# Nanobody replacements against ribosomal protein eL13

The target is large ribosomal subunit protein eL13 from the TACK group.

Target sequence: MSAPVVRSPGQRKFREGRGFSVGELRAAGLTLREAEELGIRVDPRRRTVHSWNVEKLERLKAELAKSRQA

Starting nanobody, numbered sequentially along the chain: QVQLQESGGGTVQPGGSLKLSCSAAPEDISNIHNMGWFRQAPGQEREFVAGINFILDSPYYADSVKGRFTISRDNAMNAVYLQMNSVKAEDTAVYYCAASKVPYTFRRVEGVDYWGQGTQVTVSS

Folding the sequences together gives this model.
């Protein structure tokens, strides 16, 4: 479903990357079930935790909370 | 209101390529979290093709088009593009640009907040 973006020169195109790591989900307070429900792609073989990926997941949670209040 | 303008539709031979464009007109789109494409063939329901989630900065695709179509975004132009490669007769449809305020990925028409007027793609010999 959704995947972390690999940065490219020019920033005009998206590339399909691998999924978020389980560590990134954990750092953002998301379970694997929640990731599946939200369409977040997870790559269980990645062991890295990048702060920018955690930030994306945290922002998604914040926007989801705002849409539920509306 | 967000206004979506599609372009790039037309006739293409099987196995060929075509690129569709959609631009969002001049409102603040900061509350739009997904943009993408649906399509509708005659007598069929409108179906999801591809989308980009702007929070995750990631594309997502219907299984029927994975590996053949690529969606991309140009932030400077508030535009998304659908590169259609290796097209098949079953890809013949009106293609609609769609935008959504929901923060998660969306694949169903019920999640769409704004539609374009549609552009015809016809795959024929």
């Amino acid at each position: 479903m959704s995947a972390p973006v690999v940065r490219s020169p020019g920033q005009r195109k998206f590339r399909e990357g691998r999924g978020f790591s389980v560590g990134e989900l954990r750092a953002a307070g998301l379970t694997l079930r929640e990731a599946e429900e939200l369409g977040i792609r997870v790559d269980p073989r990645r062991r890295t935790v990048h702060s920018w990926n955690v930030e994306k997941l945290e922002r998604l949670k914040a926007e989801l909370a705002k849409s539920r209040q509306a | 209101q967000v206004q979506l303008q599609e372009s790039g539709g037309g006739t293409v031979q099987p196995g060929g390529s075509l690129k569709l464009s959609c631009s969002a007109a001049p409102e603040d789109i900061s509350n739009i979290h997904n943009m993408g494409w649906f399509r509708q063939a005659p007598g069929q329901e409108r179906e999801f093709v591809a989308g980009i989630n702007f929070i995750l900065d990631s594309p997502y695709y219907a299984d029927s088009v994975k590996g053949r179509f690529t969606i991309s975004r140009d932030n400077a132009m508030n535009a998304v593009y659908l590169q259609m490669n290796s097209v098949k007769a079953e890809d013949t449809a009106v293609y609609y640009c769609a935008a959504s305020k929901v923060p998660y990925t969306f694949r169903r028409v019920e999640g769409v907040d704004y539609w374009g007027q549609g552009t015809q793609v016809t795959v024929s010999s």

However plausible, the structures and binding effects described here are predictions, not measurements.

## Step 1: I52F + I55T

The binder bearing I52F + I55T is predicted to fall far short of the baseline, our starting nanobody, and no reliable pose emerges. In the binder's CDR2, Ile52 has no steady contact, while Ile55 rests against target Arg59, Leu60 and Glu63. Smaller, polar threonine may cover that helix poorly, though the bulky phenylalanine could also be responsible.

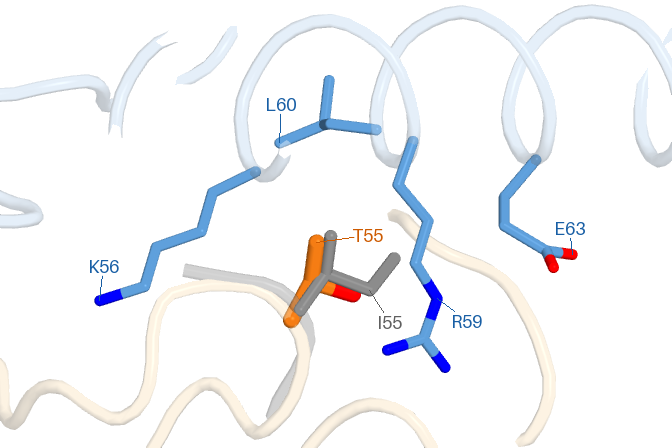
I55T overlaid on the earlier pose near target Arg59, Leu60 and Glu63, with the old side chain gray, the new one orange and target residues blue. Dashes in these pictures mark polar contacts in a single prediction; some don't hold up in repeat predictions, and the text doesn't count them.

## Step 2: D57E + T105V

With D57E + T105V, predicted binding gets better. Binder Asp57 leans on target Lys56; the longer glutamate forms a salt bridge with it and also reaches target Phe14. In CDR3, Val105 gives up threonine's side-chain hydrogen bond to the backbone of target Leu38, but keeps the backbone-to-backbone bond and the contact with target Gly39. The salt bridge is a plausible source of the gain, although the pose also shifts. Both replacements enter the baseline.

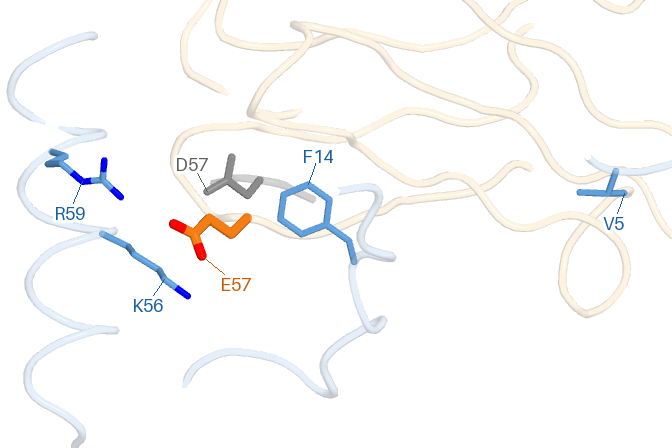
D57E beside target Phe14 and Lys56.

## Step 3: N31L + P59V + P103E

Variant N31L + P59V + P103E is modelled as a severely compromised binder, with no dependable pose. Binder Asn31 lacks steady contacts, but Pro59 lies along target Phe14, Arg15 and Glu16, and Pro103 meets target Glu63 and Leu64. Removing both prolines may loosen the loops, and a glutamate could repel Glu63.

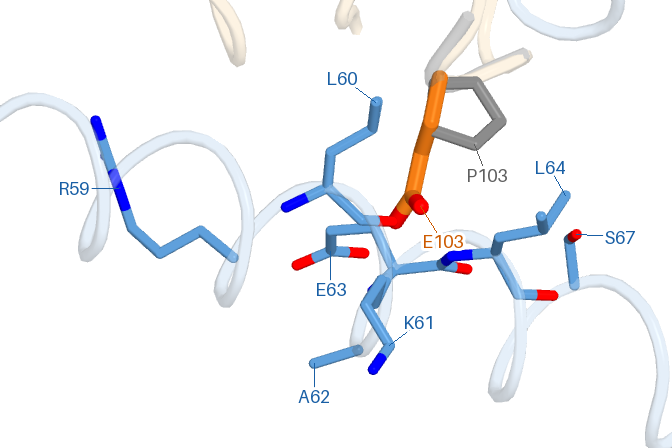
P103E overlaid on the earlier pose near target Glu63 and Leu64.

## Step 4: H33N + I55F + V105Y

The binder bearing H33N + I55F + V105Y is expected to underperform the baseline badly, and its placement is uncertain. Binder His33, in CDR1, hydrogen-bonds to target Glu63, which shorter asparagine may not reach. Aromatic rings could also crowd the sites where binder Ile55 and Val105 fit against the target.

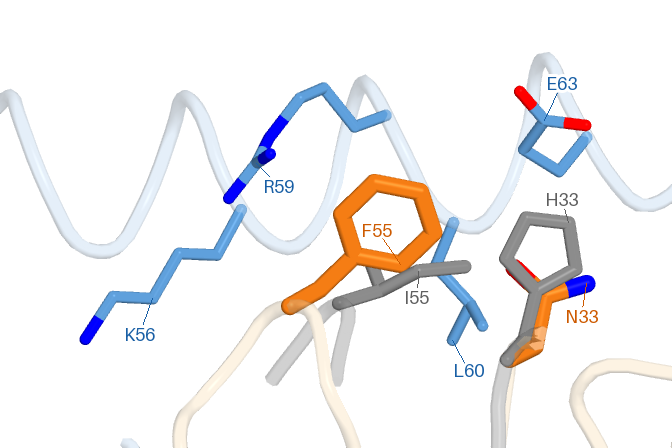
I55F and H33N overlaid on the earlier pose near target Arg59, Leu60 and Glu63.

## Step 5: N31G + S58M + K101R

When it comes to N31G + S58M + K101R, computed binding improves. Binder Ser58 only grazes target Phe14, whereas the long, flexible methionine settles against target Arg41. Binder positions 31 and 101 have no steady contact before or after. The pose moves, and binder Pro59 and Tyr61 lose touch with target Glu16. Methionine's added packing may outweigh that loss, though its effect is not isolated. All three replacements are carried forward.

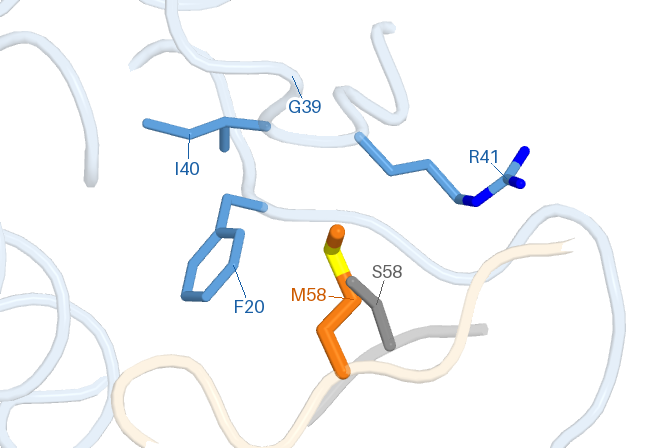
S58M near target Ile40 and Arg41.

## Step 6: I55D + L56F + Y104R

Variant I55D + L56F + Y104R is predicted to be a far poorer binder and yields no trustworthy pose. Binder Ile55 and Leu56 share target Leu60, with Leu56 also touching target Phe20, while binder Tyr104 covers target Leu38 and Leu64. Charges at 55 and 104 probably suit this hydrophobic surface poorly, and phenylalanine may crowd it.

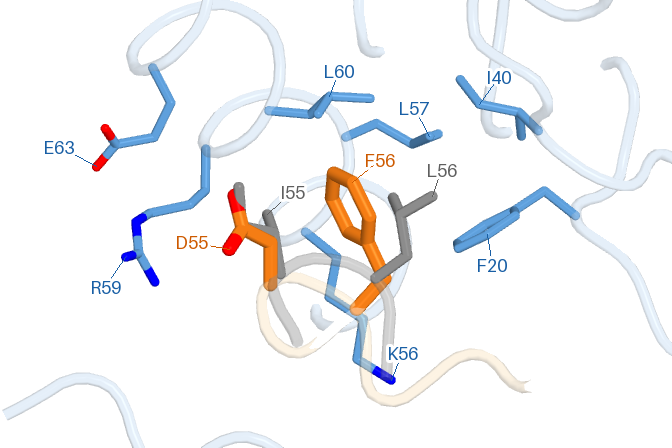
L56F and I55D overlaid on the earlier pose near target Phe20, Leu60 and Glu63.

## Step 7: H33Y + M58E + V105W

The binder bearing H33Y + M58E + V105W trails far behind the baseline in the predictions, without a credible pose. Larger rings may not fit where binder His33 meets target Glu63 and binder Val105 meets target Leu38 and Gly39. Glutamate in place of Met58 could in principle pair with target Arg41, but it does not rescue this combination.

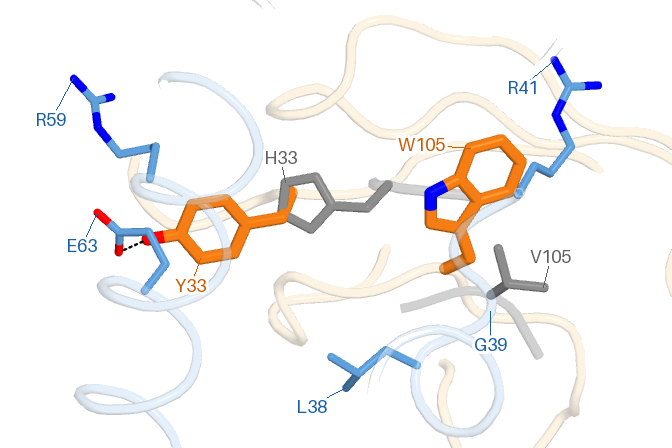
V105W and H33Y near target Leu38, Gly39 and Glu63.

## Step 8: H33Q + Y104D

With H33Q + Y104D, predicted binding gets much worse, and the pose is unresolved. Aspartate puts a small, charged group where binder Tyr104 shields target Leu38 and Leu64, a likely penalty. Glutamine may also fail to reproduce the fit of binder His33 against target Glu63.

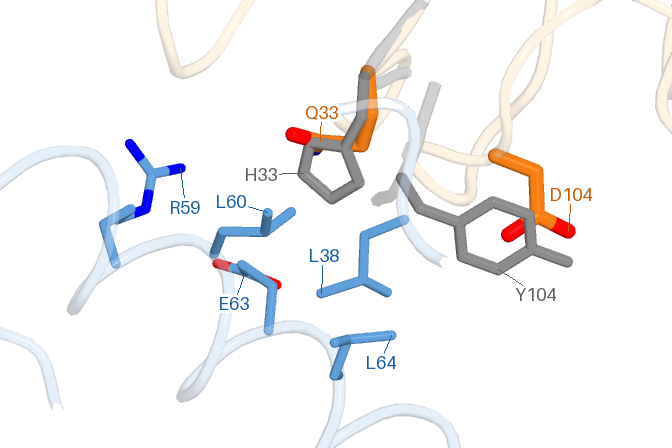
Y104D and H33Q overlaid on the earlier pose near target Leu38, Glu63 and Leu64.

## Step 9: L56T + E57A + Y104W

Variant L56T + E57A + Y104W behaves in the model as a greatly weakened binder that cannot be placed reliably. Alanine cannot form Glu57's salt bridge to target Lys56, and threonine offers target Phe20 and Leu60 less hydrophobic surface than Leu56 does. Tryptophan keeps binder position 104 aromatic, but its own effect is hidden among the others.

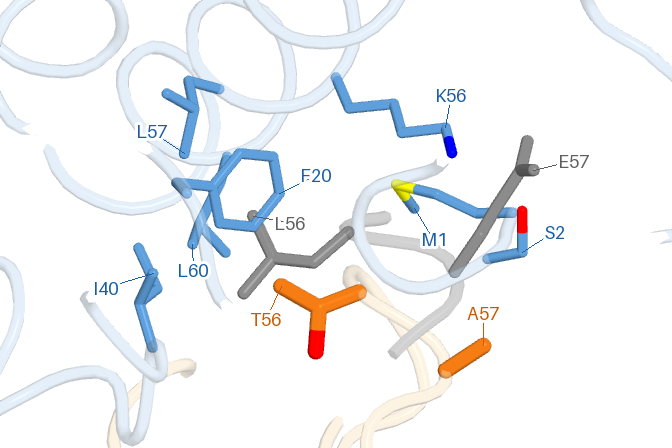
L56T and E57A near target Phe20, Lys56 and Leu60.

## Step 10: I29L + F106M + G111E

The binder bearing I29L + F106M + G111E is predicted to outperform the baseline. None of these CDR1 and CDR3 positions contacts the target steadily, before or after, so direct contacts do not explain the gain. The pose shifts and binder Met58 picks up target Ile40, perhaps an indirect effect of loop shape. This variant becomes the baseline.

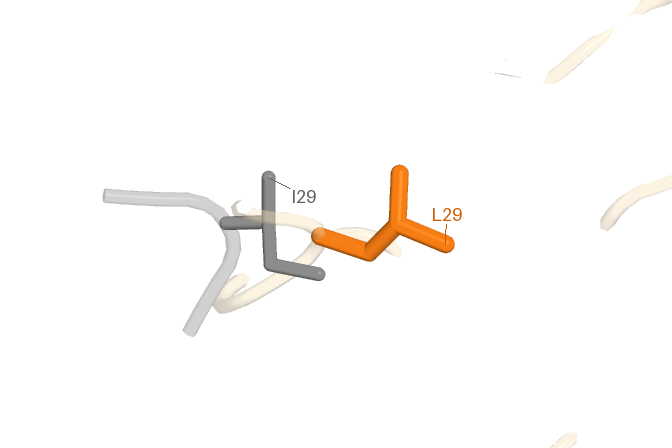
I29L, with no target residue close enough to draw.

## Step 11: I52T + I55Q

For I52T + I55Q, expected binding drops sharply, and no convincing pose is found. Binder Ile52 now touches target Phe14, and Ile55 still lies across target Arg59, Leu60 and Glu63. Making both polar probably weakens the hydrophobic packing at these sites.

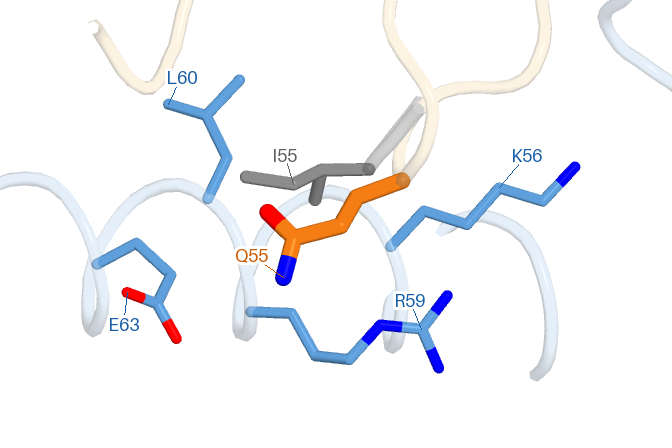
I55Q overlaid on the earlier pose near target Arg59, Leu60 and Glu63.

## Step 12: L56Y + E57I + P103Y

Variant L56Y + E57I + P103Y is computed to be a badly compromised binder, with an uncertain pose. Binder Leu56 nestles among target Phe20, Ile40, Lys56 and Leu60, where tyrosine may be too large. Isoleucine removes the charge that pairs with target Lys56, and replacing binder Pro103 may reshape CDR3.

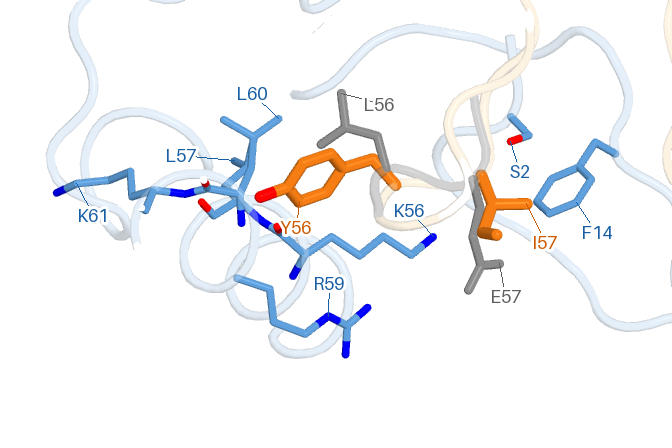
L56Y and E57I overlaid on the earlier pose near target Phe14, Lys56 and Leu60.

## Step 13: L56Q + E57D + Y104M

The binder bearing L56Q + E57D + Y104M is predicted to do far worse than the baseline, with no well-defined pose. Glutamine brings a polar amide into the largely hydrophobic site of binder Leu56, aspartate shortens the reach toward target Phe14 and Lys56, and methionine removes the ring covering target Leu38 and Leu64. Any of these could contribute.

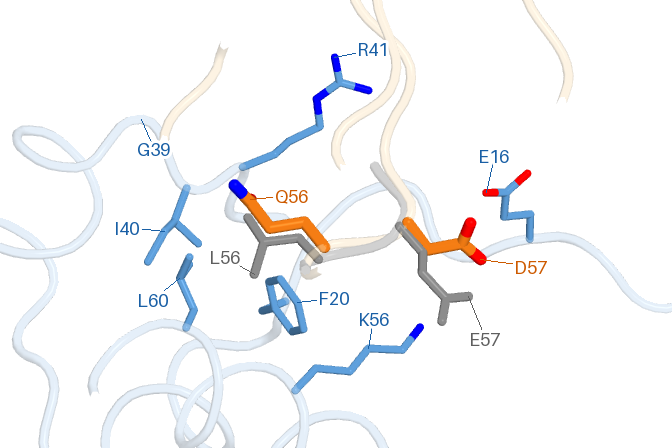
L56Q and E57D near target Phe20, Ile40, Lys56 and Leu60.

## Step 14: P59K + P103I + Y104V

With P59K + P103I + Y104V, modelled binding gets worse. Binder position 59 trades its contact with target Glu16 for a backbone-mediated hydrogen bond to target Arg41. Binder Ile103 adds target Leu60 to Glu63 and Leu64, while Val104 keeps target Leu38 but swaps Leu64 for Leu60.

In the shifted pose, binder Leu56 gains target Leu57, but binder Val105 loses its backbone bond to target Leu38. The extra packing may not make up for that lost anchor, and the baseline stands.

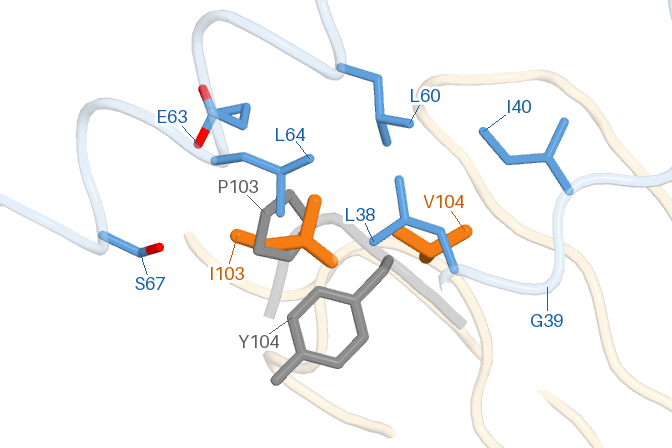
P103I and Y104V near target Leu38, Leu60, Glu63 and Leu64.

## Step 15: E57D + M58A

Variant E57D + M58A is expected to be a much weaker binder. The pose shifts, and binder Asp57 merely brushes target Lys56, losing both the salt bridge and target Phe14. Alanine keeps none of Met58's steady contact with target Ile40 and Arg41. Both side chains appear too short.

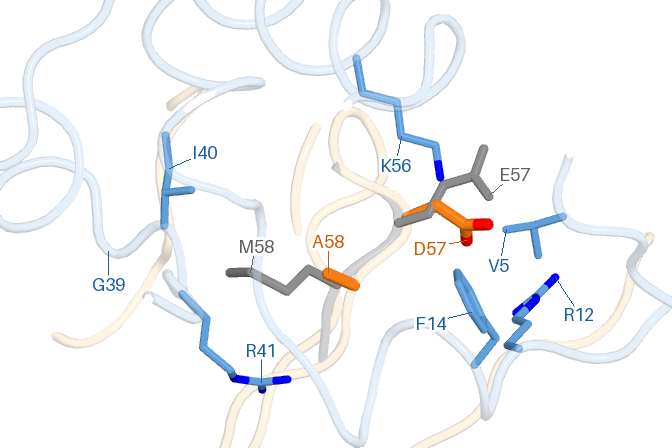
E57D and M58A near target Phe14, Ile40, Arg41 and Lys56.

## Step 16: E57D + M58S + E111D

The binder bearing E57D + M58S + E111D falls well below the baseline in predicted binding, by a large margin. In an altered pose, binder Asp57 only skims target Ser2, Ala3 and Lys56, and Ser58 grazes target Ala3. Binder position 111 still has no steady contact, so the lost CDR2 salt bridge and packing are the likelier cause.

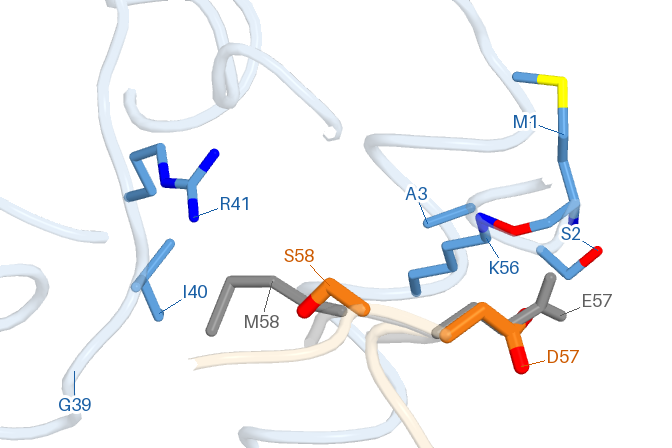
E57D and M58S near target Ser2, Ala3, Arg41 and Lys56.

## Step 17: E57D + M58S

When it comes to E57D + M58S alone, predicted binding again gets much worse, so E111D is not needed for a large drop. The pose shifts, and binder Asp57 keeps the salt bridge to target Lys56 but loses target Phe14, while Ser58 has no steady partner. The charge pair is apparently not enough, which suggests that the packing of the longer side chains matters too.

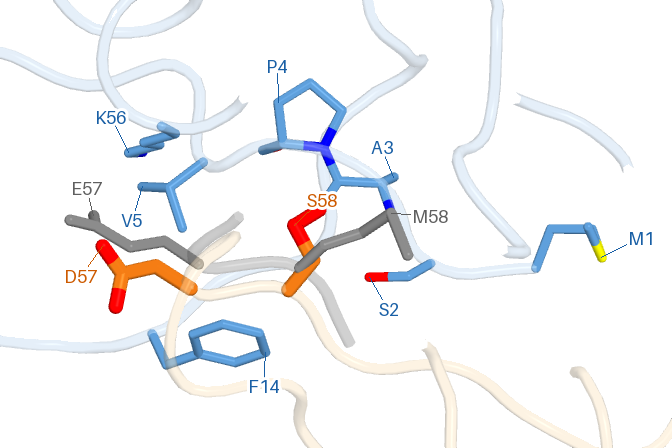
E57D and M58S near target Phe14 and Lys56.

## Step 18: H33L + I55F + E57L

Variant H33L + I55F + E57L is modelled as a heavily impaired binder, lacking a reliable pose. Leucine can supply neither binder His33's hydrogen bond to target Glu63 nor binder Glu57's salt bridge to target Lys56. Phenylalanine may also fit the target helix less well than Ile55.

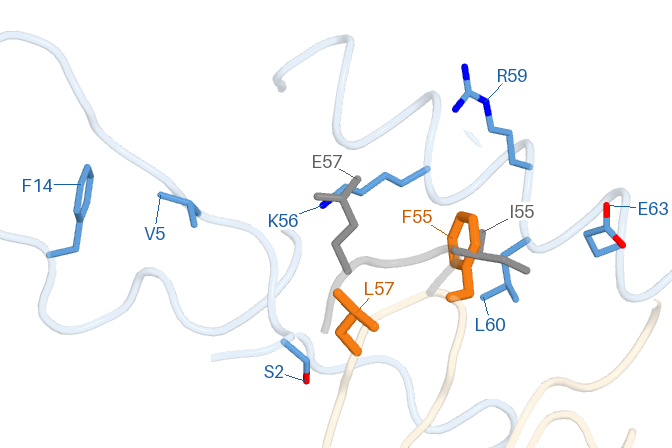
I55F and E57L overlaid on the earlier pose near target Lys56, Arg59, Leu60 and Glu63.

## The resulting design

The best design comes from step 10 and carries I29L + N31G + D57E + S58M + K101R + T105V + F106M + G111E. It is predicted to bind far better than the starting nanobody, with a confidently modelled interface.

Final sequence: QVQLQESGGGTVQPGGSLKLSCSAAPEDLSGIHNMGWFRQAPGQEREFVAGINFILEMPYYADSVKGRFTISRDNAMNAVYLQMNSVKAEDTAVYYCAASRVPYVMRRVEEVDYWGQGTQVTVSS

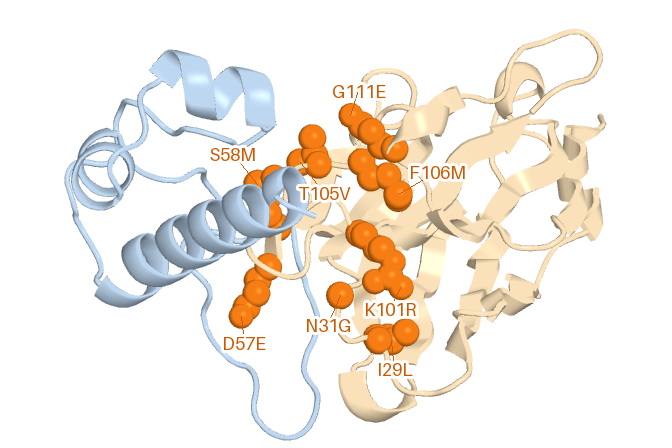
The whole final complex, with the target pale blue, the binder pale orange and side chains that differ from the start as orange spheres.

## What this target wants

The predictions favor a CDR2 with aliphatic side chains: Ile55 against target Arg59, Leu60 and Glu63, Leu56 among target Phe20, Ile40, Lys56 and Leu60, and Ile52 on target Phe14, which binder framework residue Arg73 also touches. They favor reach at the next two binder positions, with acidic Glu57 spanning target Lys56 and Phe14 and Met58 lying on target Ile40 and Arg41. Binder Pro59 rests on target Glu16.

Elsewhere in the binder, they favor His33 as a hydrogen-bond partner for target Glu63, compact Pro103 against target Glu63 and Leu64, Tyr104 over target Leu38 and Leu64, and a modest side chain such as valine at 105, whose backbone bonds to target Leu38.

They disfavor polar groups or large rings at binder positions 55 and 56, rings at 105, shortening 57 and 58 together, losing the charge at 57, and replacing His33 or Tyr104. Because every step combines replacements, these preferences are inferences from groups of changes.